# Nanobody design against a bacterial DUF86 protein

The target is a DUF86 domain-containing protein from bacteria.

Target sequence: MKDDLTRLKHIRDAARQALEFVSNKERQDLNENKMLSLALVRLIEIMGEAAKHISESCQNKYSRIPWRQIMGMRNRLIHAYFDVDLDIIWKVVTQDLDSLLLEVELAIEDLKDQDT

Starting nanobody, numbered sequentially rather than by an antibody scheme: EVQLVESGGGLVQPGGSLRLSCAASGFTFSRDGMSWVRQAPGKGLEWVSYITARGGRTNYADSVKGRFTISRDNSKNTLYLQMNSLRAEDTASYYCARKGLLFSGLDVWGQGTLVTVSS

Modelled complex:
Amino acid sequence: MKDDLTRLKHIRDAARQALEFVSNKERQDLNENKMLSLALVRLIEIMGEAAKHISESCQNKYSRIPWRQIMGMRNRLIHAYFDVDLDIIWKVVTQDLDSLLLEVELAIEDLKDQDT
Amino acid sequence: EVQLVESGGGLVQPGGSLRLSCAASGFTFSRDGMSWVRQAPGKGLEWVSYITARGGRTNYADSVKGRFTISRDNSKNTLYLQMNSLRAEDTASYYCARKGLLFSGLDVWGQGTLVTVSS
């Protein structure tokens, strides 16, 4: 349970940073800025790694969060070895992460209230 | 029951403006991202725009950028699409749809409202 809160905070922080990195960016910036695209991939990997360590009871309690999809995001971004799908990265960070972040933030607040 | 109901469609001349509304019920509107999708007569679905649950980020198809503005009022459970500088190719049925989380696509759809842009 205490480890669950820490892992949720890791997901929250990685999602917030990914959203900050793409603020005021356009899709074509991913073509021209390899450092940006690699940073986004790494942040997505961090989210997946943290999600793998969240207990089954926490996952069941916060079932609106798509745990399996978070864990598998990296595999959807990479076609082979070094070939990263920039369209999927862009879609995830611009159309998926904000709602995911909201759900994770709500879970963090709920768990904090129970520990208090 | 989850419902989305569009309104505000109609006949408008090229260069005109129209505002579509989408009333949501049966779910917590403020927790979900929303999209507009359109279908021209005899054509497939075309994604138009997306807005995040809290309204902090918007995205548009290239075909409508600069002319259309998506917005939402979470206190009224309503999604909006302001359409300016309308063109004949904007003629379509317009649907609002709820975005599912992460790779889930659009999971709830309205019935659509027809927009006709014609001289």

All structures and binding effects described here are computed predictions, not measurements.

## The CDR2 and CDR3 contacts

In the first step, N59H with F103Q is expected to improve binding. In CDR2, Asn59 only grazes the target's Thr94 and Gln95, whereas His59 hydrogen-bonds to the Thr94 backbone and rests against Gln95. In CDR3, Phe103 lies against the target's Gln69, Met73, Arg76 and Val92, and the smaller, polar Gln103 gives up most of that contact. The backbones of binder Arg31 and Arg54 also gain hydrogen bonds to target Ser99 and Asp98, respectively. Both replacements carry forward into the current lead.

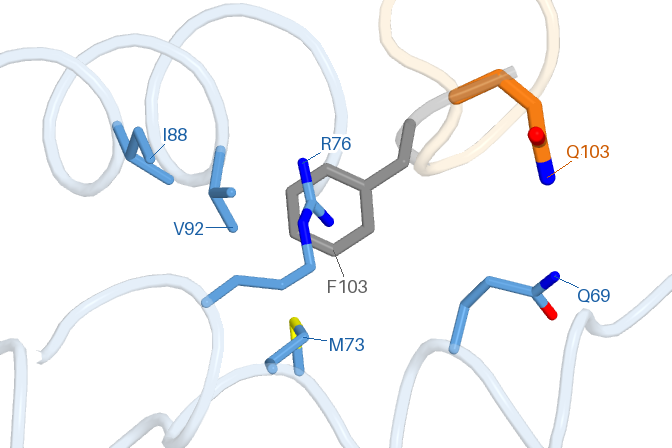
F103Q near target Gln69, Met73, Arg76 and Val92, with the old side chain gray, the new one orange and target residues blue. Here and below, any dashes link polar atoms that lie close in one sampled model; some don't hold up in repeat predictions, and the text doesn't count them.

The R54M and L102W variant, set against the current lead, is a weaker predicted binder. Arg54 in CDR2 forms salt bridges with the target's Asp98 and Glu105, while neutral Met54 finds no lasting contact. The binder's Leu102, in CDR3, sits among target Pro66, Gln69, Ile70, Met73 and Asp96. Tryptophan keeps these neighbors and reaches Val92, Leu97 and Leu100 too. The lost charge pairing may outweigh the added contact, although the tryptophan could itself be a poor fit.

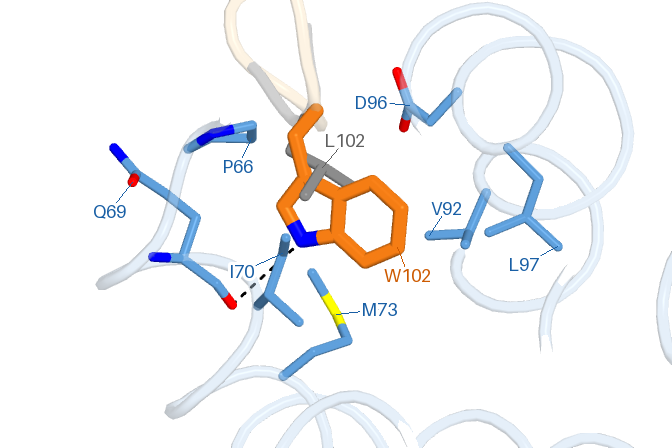
L102W among target Pro66, Gln69, Ile70, Met73, Val92, Asp96 and Leu97.

After L101F and Q103N, the binder is predicted to show a large loss in affinity. Its Leu101, in CDR3, nestles against target Pro66, Asp96, Ser99 and Leu100. Phenylalanine leaves Ser99 for Gln69 and Ile70, and the neighboring binder Leu102 loses Pro66. Asn103, like the glutamine before it, makes only glancing contact. The ring may be crowding the loop, but the two effects are not separated.

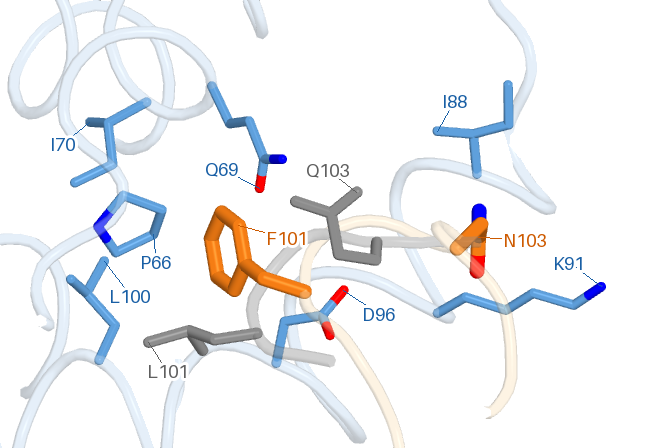
L101F and Q103N with target Pro66, Gln69, Ile70, Ile88, Lys91, Asp96 and Leu100.

H59N is likely detrimental to binding, relative to the current lead. Restoring asparagine removes the hydrogen bond to the target's Thr94 backbone and the packing against Gln95, and binder Arg57 loses its bond to the backbone of target Lys25. This reversal isolates histidine as a contributor to the first step's gain, probably because its ring reaches farther. His59 stays.

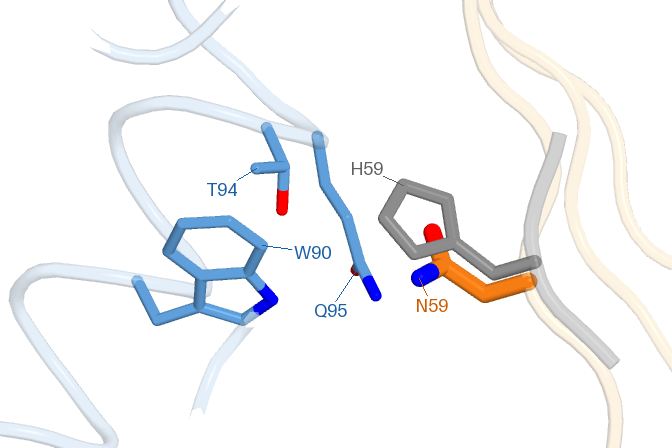
H59N beside target Trp90, Thr94 and Gln95.

Y50S with R57N is expected to weaken binding greatly. The binder's Tyr50 lies against target Gln95 and hydrogen-bonds to its backbone, and serine holds neither contact. Arg57 reaches the backbones of target Val22 and Lys25 and leans on Thr94, which Asn57 merely brushes. Shortening both CDR2 side chains seems to loosen this whole edge, since the backbone bonds from binder Ala53 and Arg54 to target Asp98 also disappear.

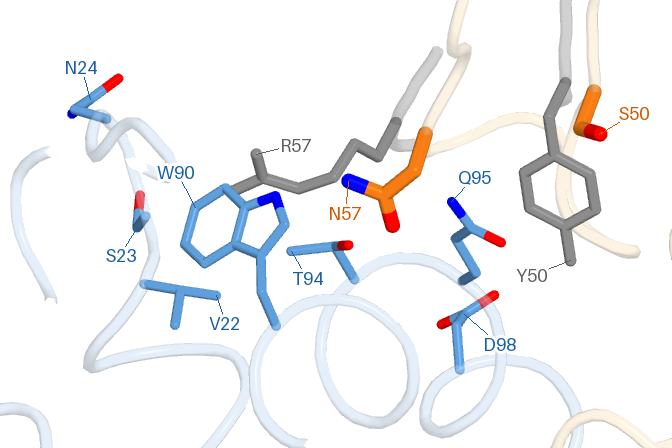
Y50S and R57N near target Val22, Trp90, Thr94, Gln95 and Asp98.

The R54Y and L101W variant is a far weaker predicted binder than the current lead. It has no reliable modelled pose, so its contacts cannot be read. Tyrosine cannot reproduce Arg54's salt bridges to target Asp98 and Glu105, and tryptophan is much bulkier than the leucine beside target Pro66 and Leu100. Either could be responsible.

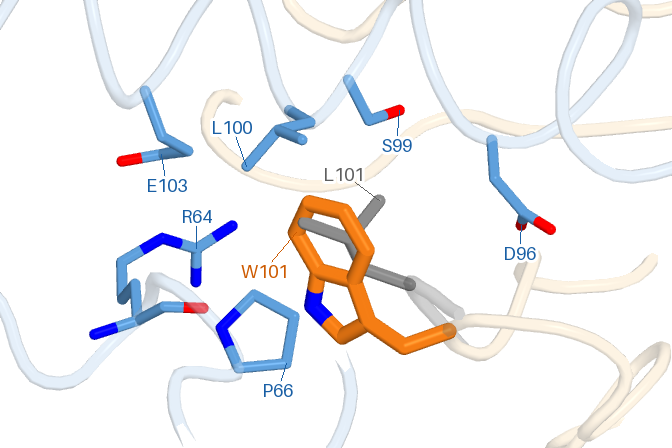
L101W with target Arg64, Pro66, Asp96, Ser99, Leu100 and Glu103.

## CDR1 and the neighboring CDR3 residues

After G33L and G100Q, the binder is predicted to gain affinity over the current lead. Gly33 in CDR1 hardly meets the target, while Leu33 settles against its Gln95, plausibly filling unused space. Position 100 in CDR3 only skims target Asp96, whether glycine or glutamine. Binder Leu102 gains contact with target Val92 and a backbone bond to Arg76, while binder Tyr50 and Arg57 lose their bonds to target Gln95 and Lys25. Leu33 makes the clearer new contact, but replacing glycines may also stiffen the loops, so the credit remains with the pair. Both enter the current lead.

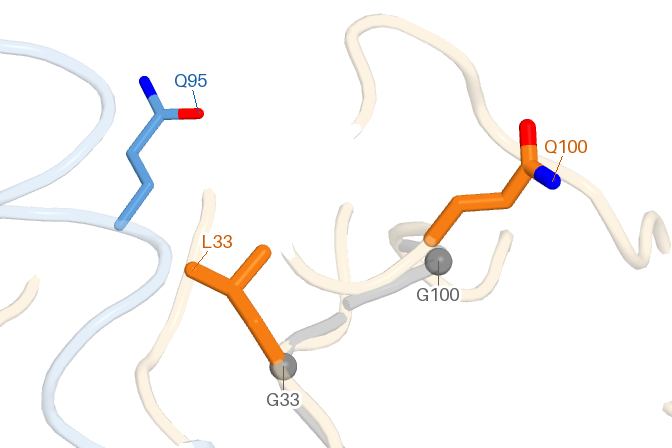
G33L and G100Q with target Gln95.

R31H with R57M is likely neutral for binding. Arg31 in CDR1 forms a salt bridge with target Glu103 and lies against target Leu102 and Leu106, but also comes close to the like charge of target Arg64. Histidine keeps the packing and the backbone bond to Ser99, hydrogen-bonds to Glu103 and eases the charge conflict. Met57 retains contact with target Thr94 without the bond to Val22. Neither arginine appears indispensable when its substitute preserves the packing, and the current lead is unchanged.

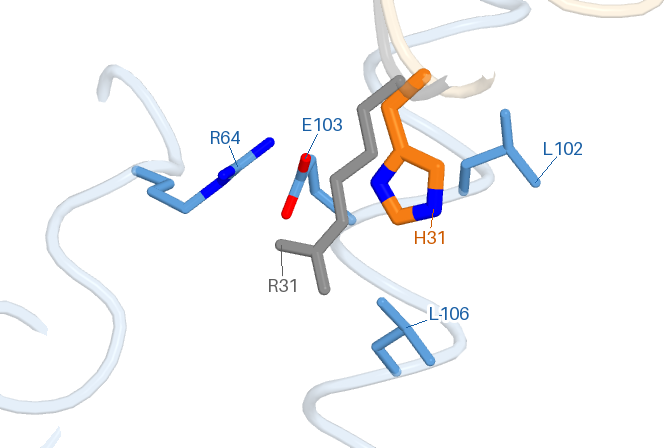
R31H beside target Arg64, Leu102, Glu103 and Leu106.

R31L with L101K is expected to weaken binding sharply. No dependable pose emerges. Leu31 has no polar group to offer target Glu103, and Lys101 would bring a charge into the partly nonpolar site by target Pro66 and Leu100, near Arg64. Both are plausible liabilities.

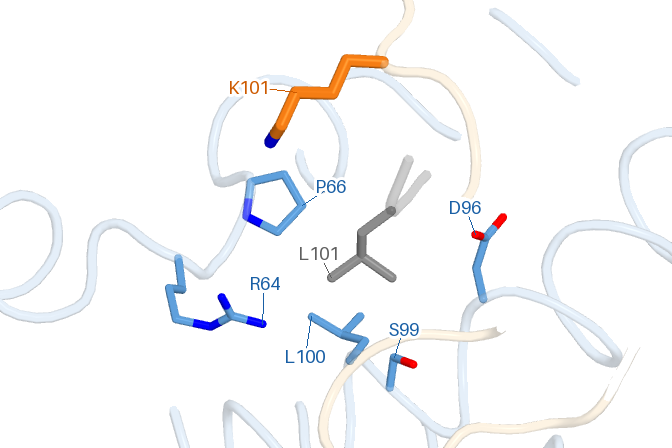
L101K, laid onto the earlier design's pose, with target Arg64, Pro66, Asp96, Ser99 and Leu100.

The R31P and L102P variant, set against the current lead, is a much weaker predicted binder. Its placement on the target is uncertain. Both original residues use their backbones for hydrogen bonds, Arg31 to target Ser99 and Leu102 to target Arg76 and Asp96. Proline lacks a backbone NH and restricts loop shape, so it could disrupt these bonds as well as the side-chain packing.

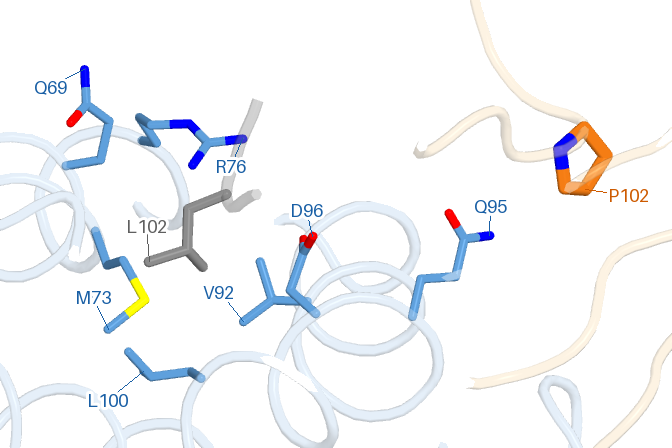
L102P, laid onto the earlier design's pose, near target Gln69, Met73, Arg76, Val92 and Asp96.

After L101Y alone, the binder is predicted to suffer a large loss in affinity. Here too the pose is unreliable, but only one residue has changed. Together with the phenylalanine, tryptophan and lysine variants, this suggests that the site formed by target Pro66, Asp96, Ser99 and Leu100 suits a compact aliphatic side chain.

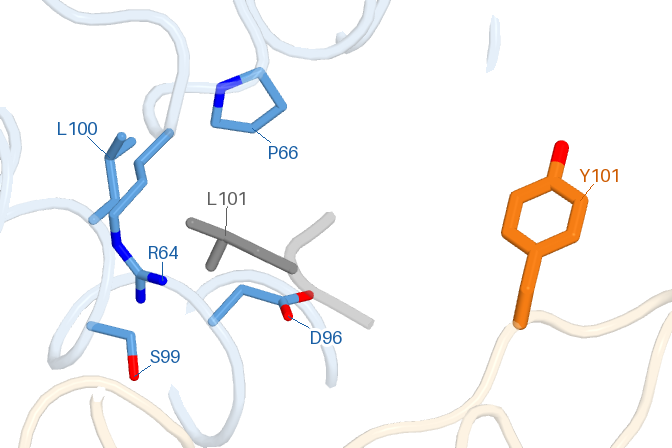
L101Y, laid onto the earlier design's pose, with target Arg64, Pro66, Asp96, Ser99 and Leu100.

## Along the target helix from Thr94 to Leu106

R54S with K99N is likely detrimental to binding, relative to the current lead. Ser54 still hydrogen-bonds to target Asp98, but gives up the salt bridges to Asp98 and Glu105 and the packing against target Leu102. In CDR3, Lys99 pairs with target Asp96, whereas Asn99 has no stable partner. This acidic surface probably favors long, positive side chains, though the cost cannot be divided between the replacements.

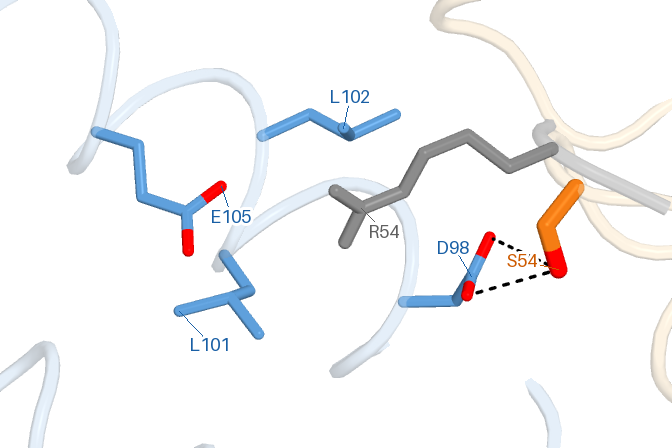
R54S facing target Asp98, Leu101, Leu102 and Glu105.

Y50T is expected to weaken binding. Threonine loses the tyrosine's packing against target Gln95. Binder Thr52 and His59 pick up contact with that residue, apparently without making up the difference. As with serine, a short side chain at position 50 seems unable to reach the helix.

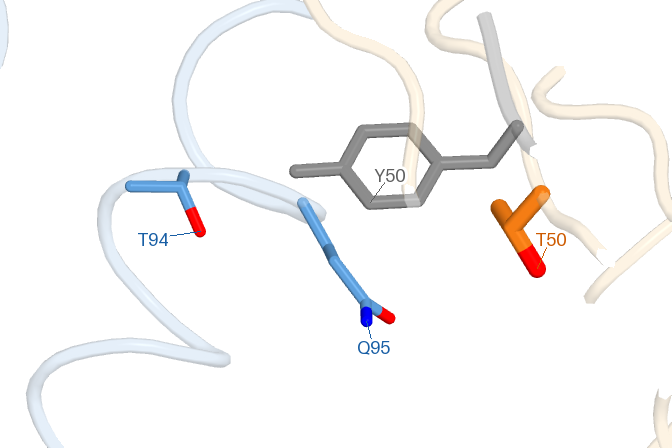
Y50T opposite target Thr94 and Gln95.

The A53D variant is a far weaker predicted binder than the current lead. Ala53 in CDR2 sits close enough to target Asp98 to hydrogen-bond to it through the backbone. The variant yields no trustworthy pose, but aspartate would add both bulk and negative charge beside that acid, making crowding or repulsion a likely cause.

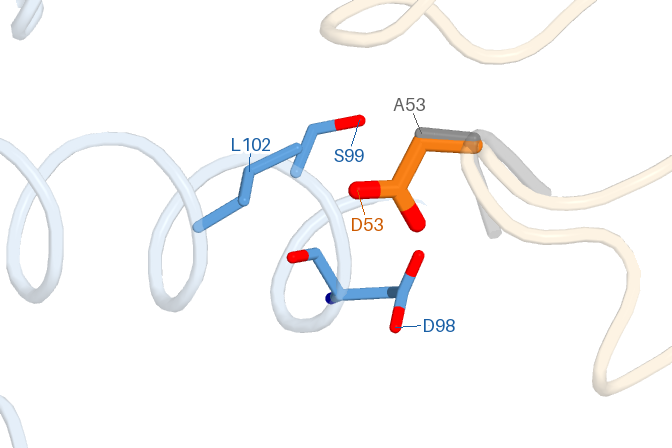
A53D, laid onto the earlier design's pose, near target Asp98, Ser99 and Leu102.

After D32Y, the binder is predicted to show about the same affinity as the current lead. Asp32 in CDR1 forms a salt bridge with target Arg64, while Tyr32 only grazes target Ser99. The bridge evidently adds little, perhaps because it is exposed to water. Asp32 is retained.

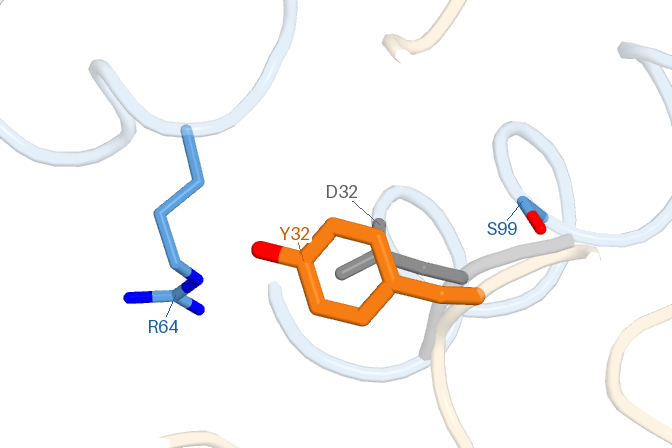
D32Y with target Arg64 and Ser99.

Y50W is likely beneficial for binding, relative to the current lead. Tyr50 rests against target Gln95 alone, and the broader tryptophan ring covers Thr94 as well. Binder Leu102 loses its backbone bond to target Arg76, which does not cancel the gain. Considered with serine and threonine, this suggests that position 50 benefits from a large surface to lay against the helix. Trp50 joins the current lead.

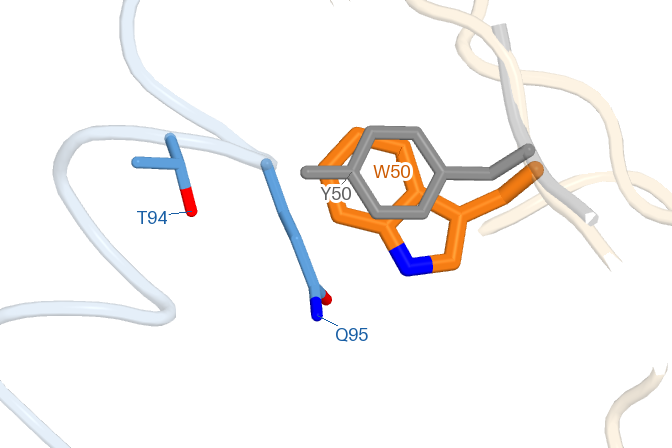
Y50W against target Thr94 and Gln95.

S30Y with Q103H is expected to leave binding about as it is. In CDR1, Tyr30 makes fuller contact with target Leu102 than serine does, and His103 lies against target Gln69 just as glutamine does. The contacts do not explain why the added packing brings no gain. Neither replacement is kept.

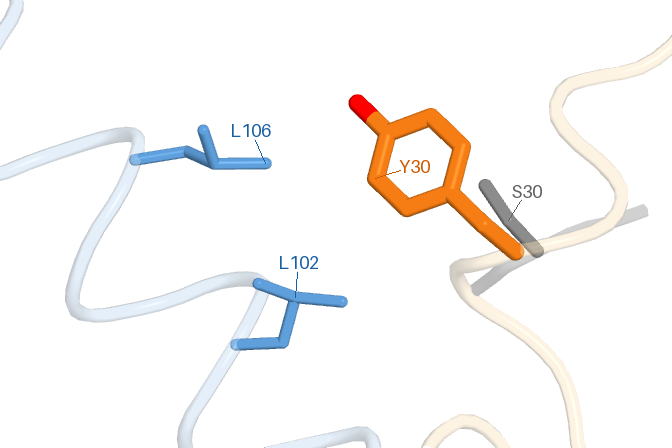
S30Y near target Leu102 and Leu106.

## The resulting design

The best design overall is the lead produced by Y50W, which also carries G33L, N59H, G100Q and F103Q. It is predicted to bind far better than the starting nanobody, with a confidently modelled interface.

Final sequence: EVQLVESGGGLVQPGGSLRLSCAASGFTFSRDLMSWVRQAPGKGLEWVSWITARGGRTHYADSVKGRFTISRDNSKNTLYLQMNSLRAEDTASYYCARKQLLQSGLDVWGQGTLVTVSS

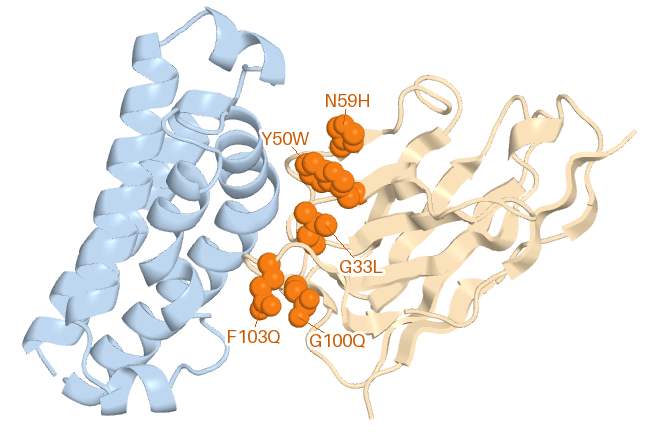
The whole final complex, with the target pale blue, the binder pale orange and side chains that differ from the start as orange spheres.

## What this target wants from a binder

The predictions favor broad coverage of the target's Thr94 and Gln95. Tryptophan is the best residue tried at binder position 50, with Leu33 also meeting Gln95. Histidine is preferred to asparagine at position 59, although its contacts are not steady in the final model.

In CDR3, they favor leucine at position 101, against target Pro66, Ser99 and Leu100, and at position 102, against target Pro66, Gln69, Ile70 and Met73. The evidence is firmer for position 101, since 102 is only ever changed alongside another residue.

The target's Asp96, Asp98 and Glu105 appear to want positive partners, supplied by binder Lys99 and Arg54, with a small, uncharged Ala53 close to Asp98. Those basic residues are also tested only in paired replacements. Binder positions 30, 32 and 103 look more permissive, and histidine at 31 with methionine at 57 is tolerated.

The predictions argue against aromatic residues at binder position 101, short side chains at 50 and an acid at 53. On evidence from pairs, they also discourage lysine at 101, proline at 31 or 102, and removing the positive charges that face the acidic helix.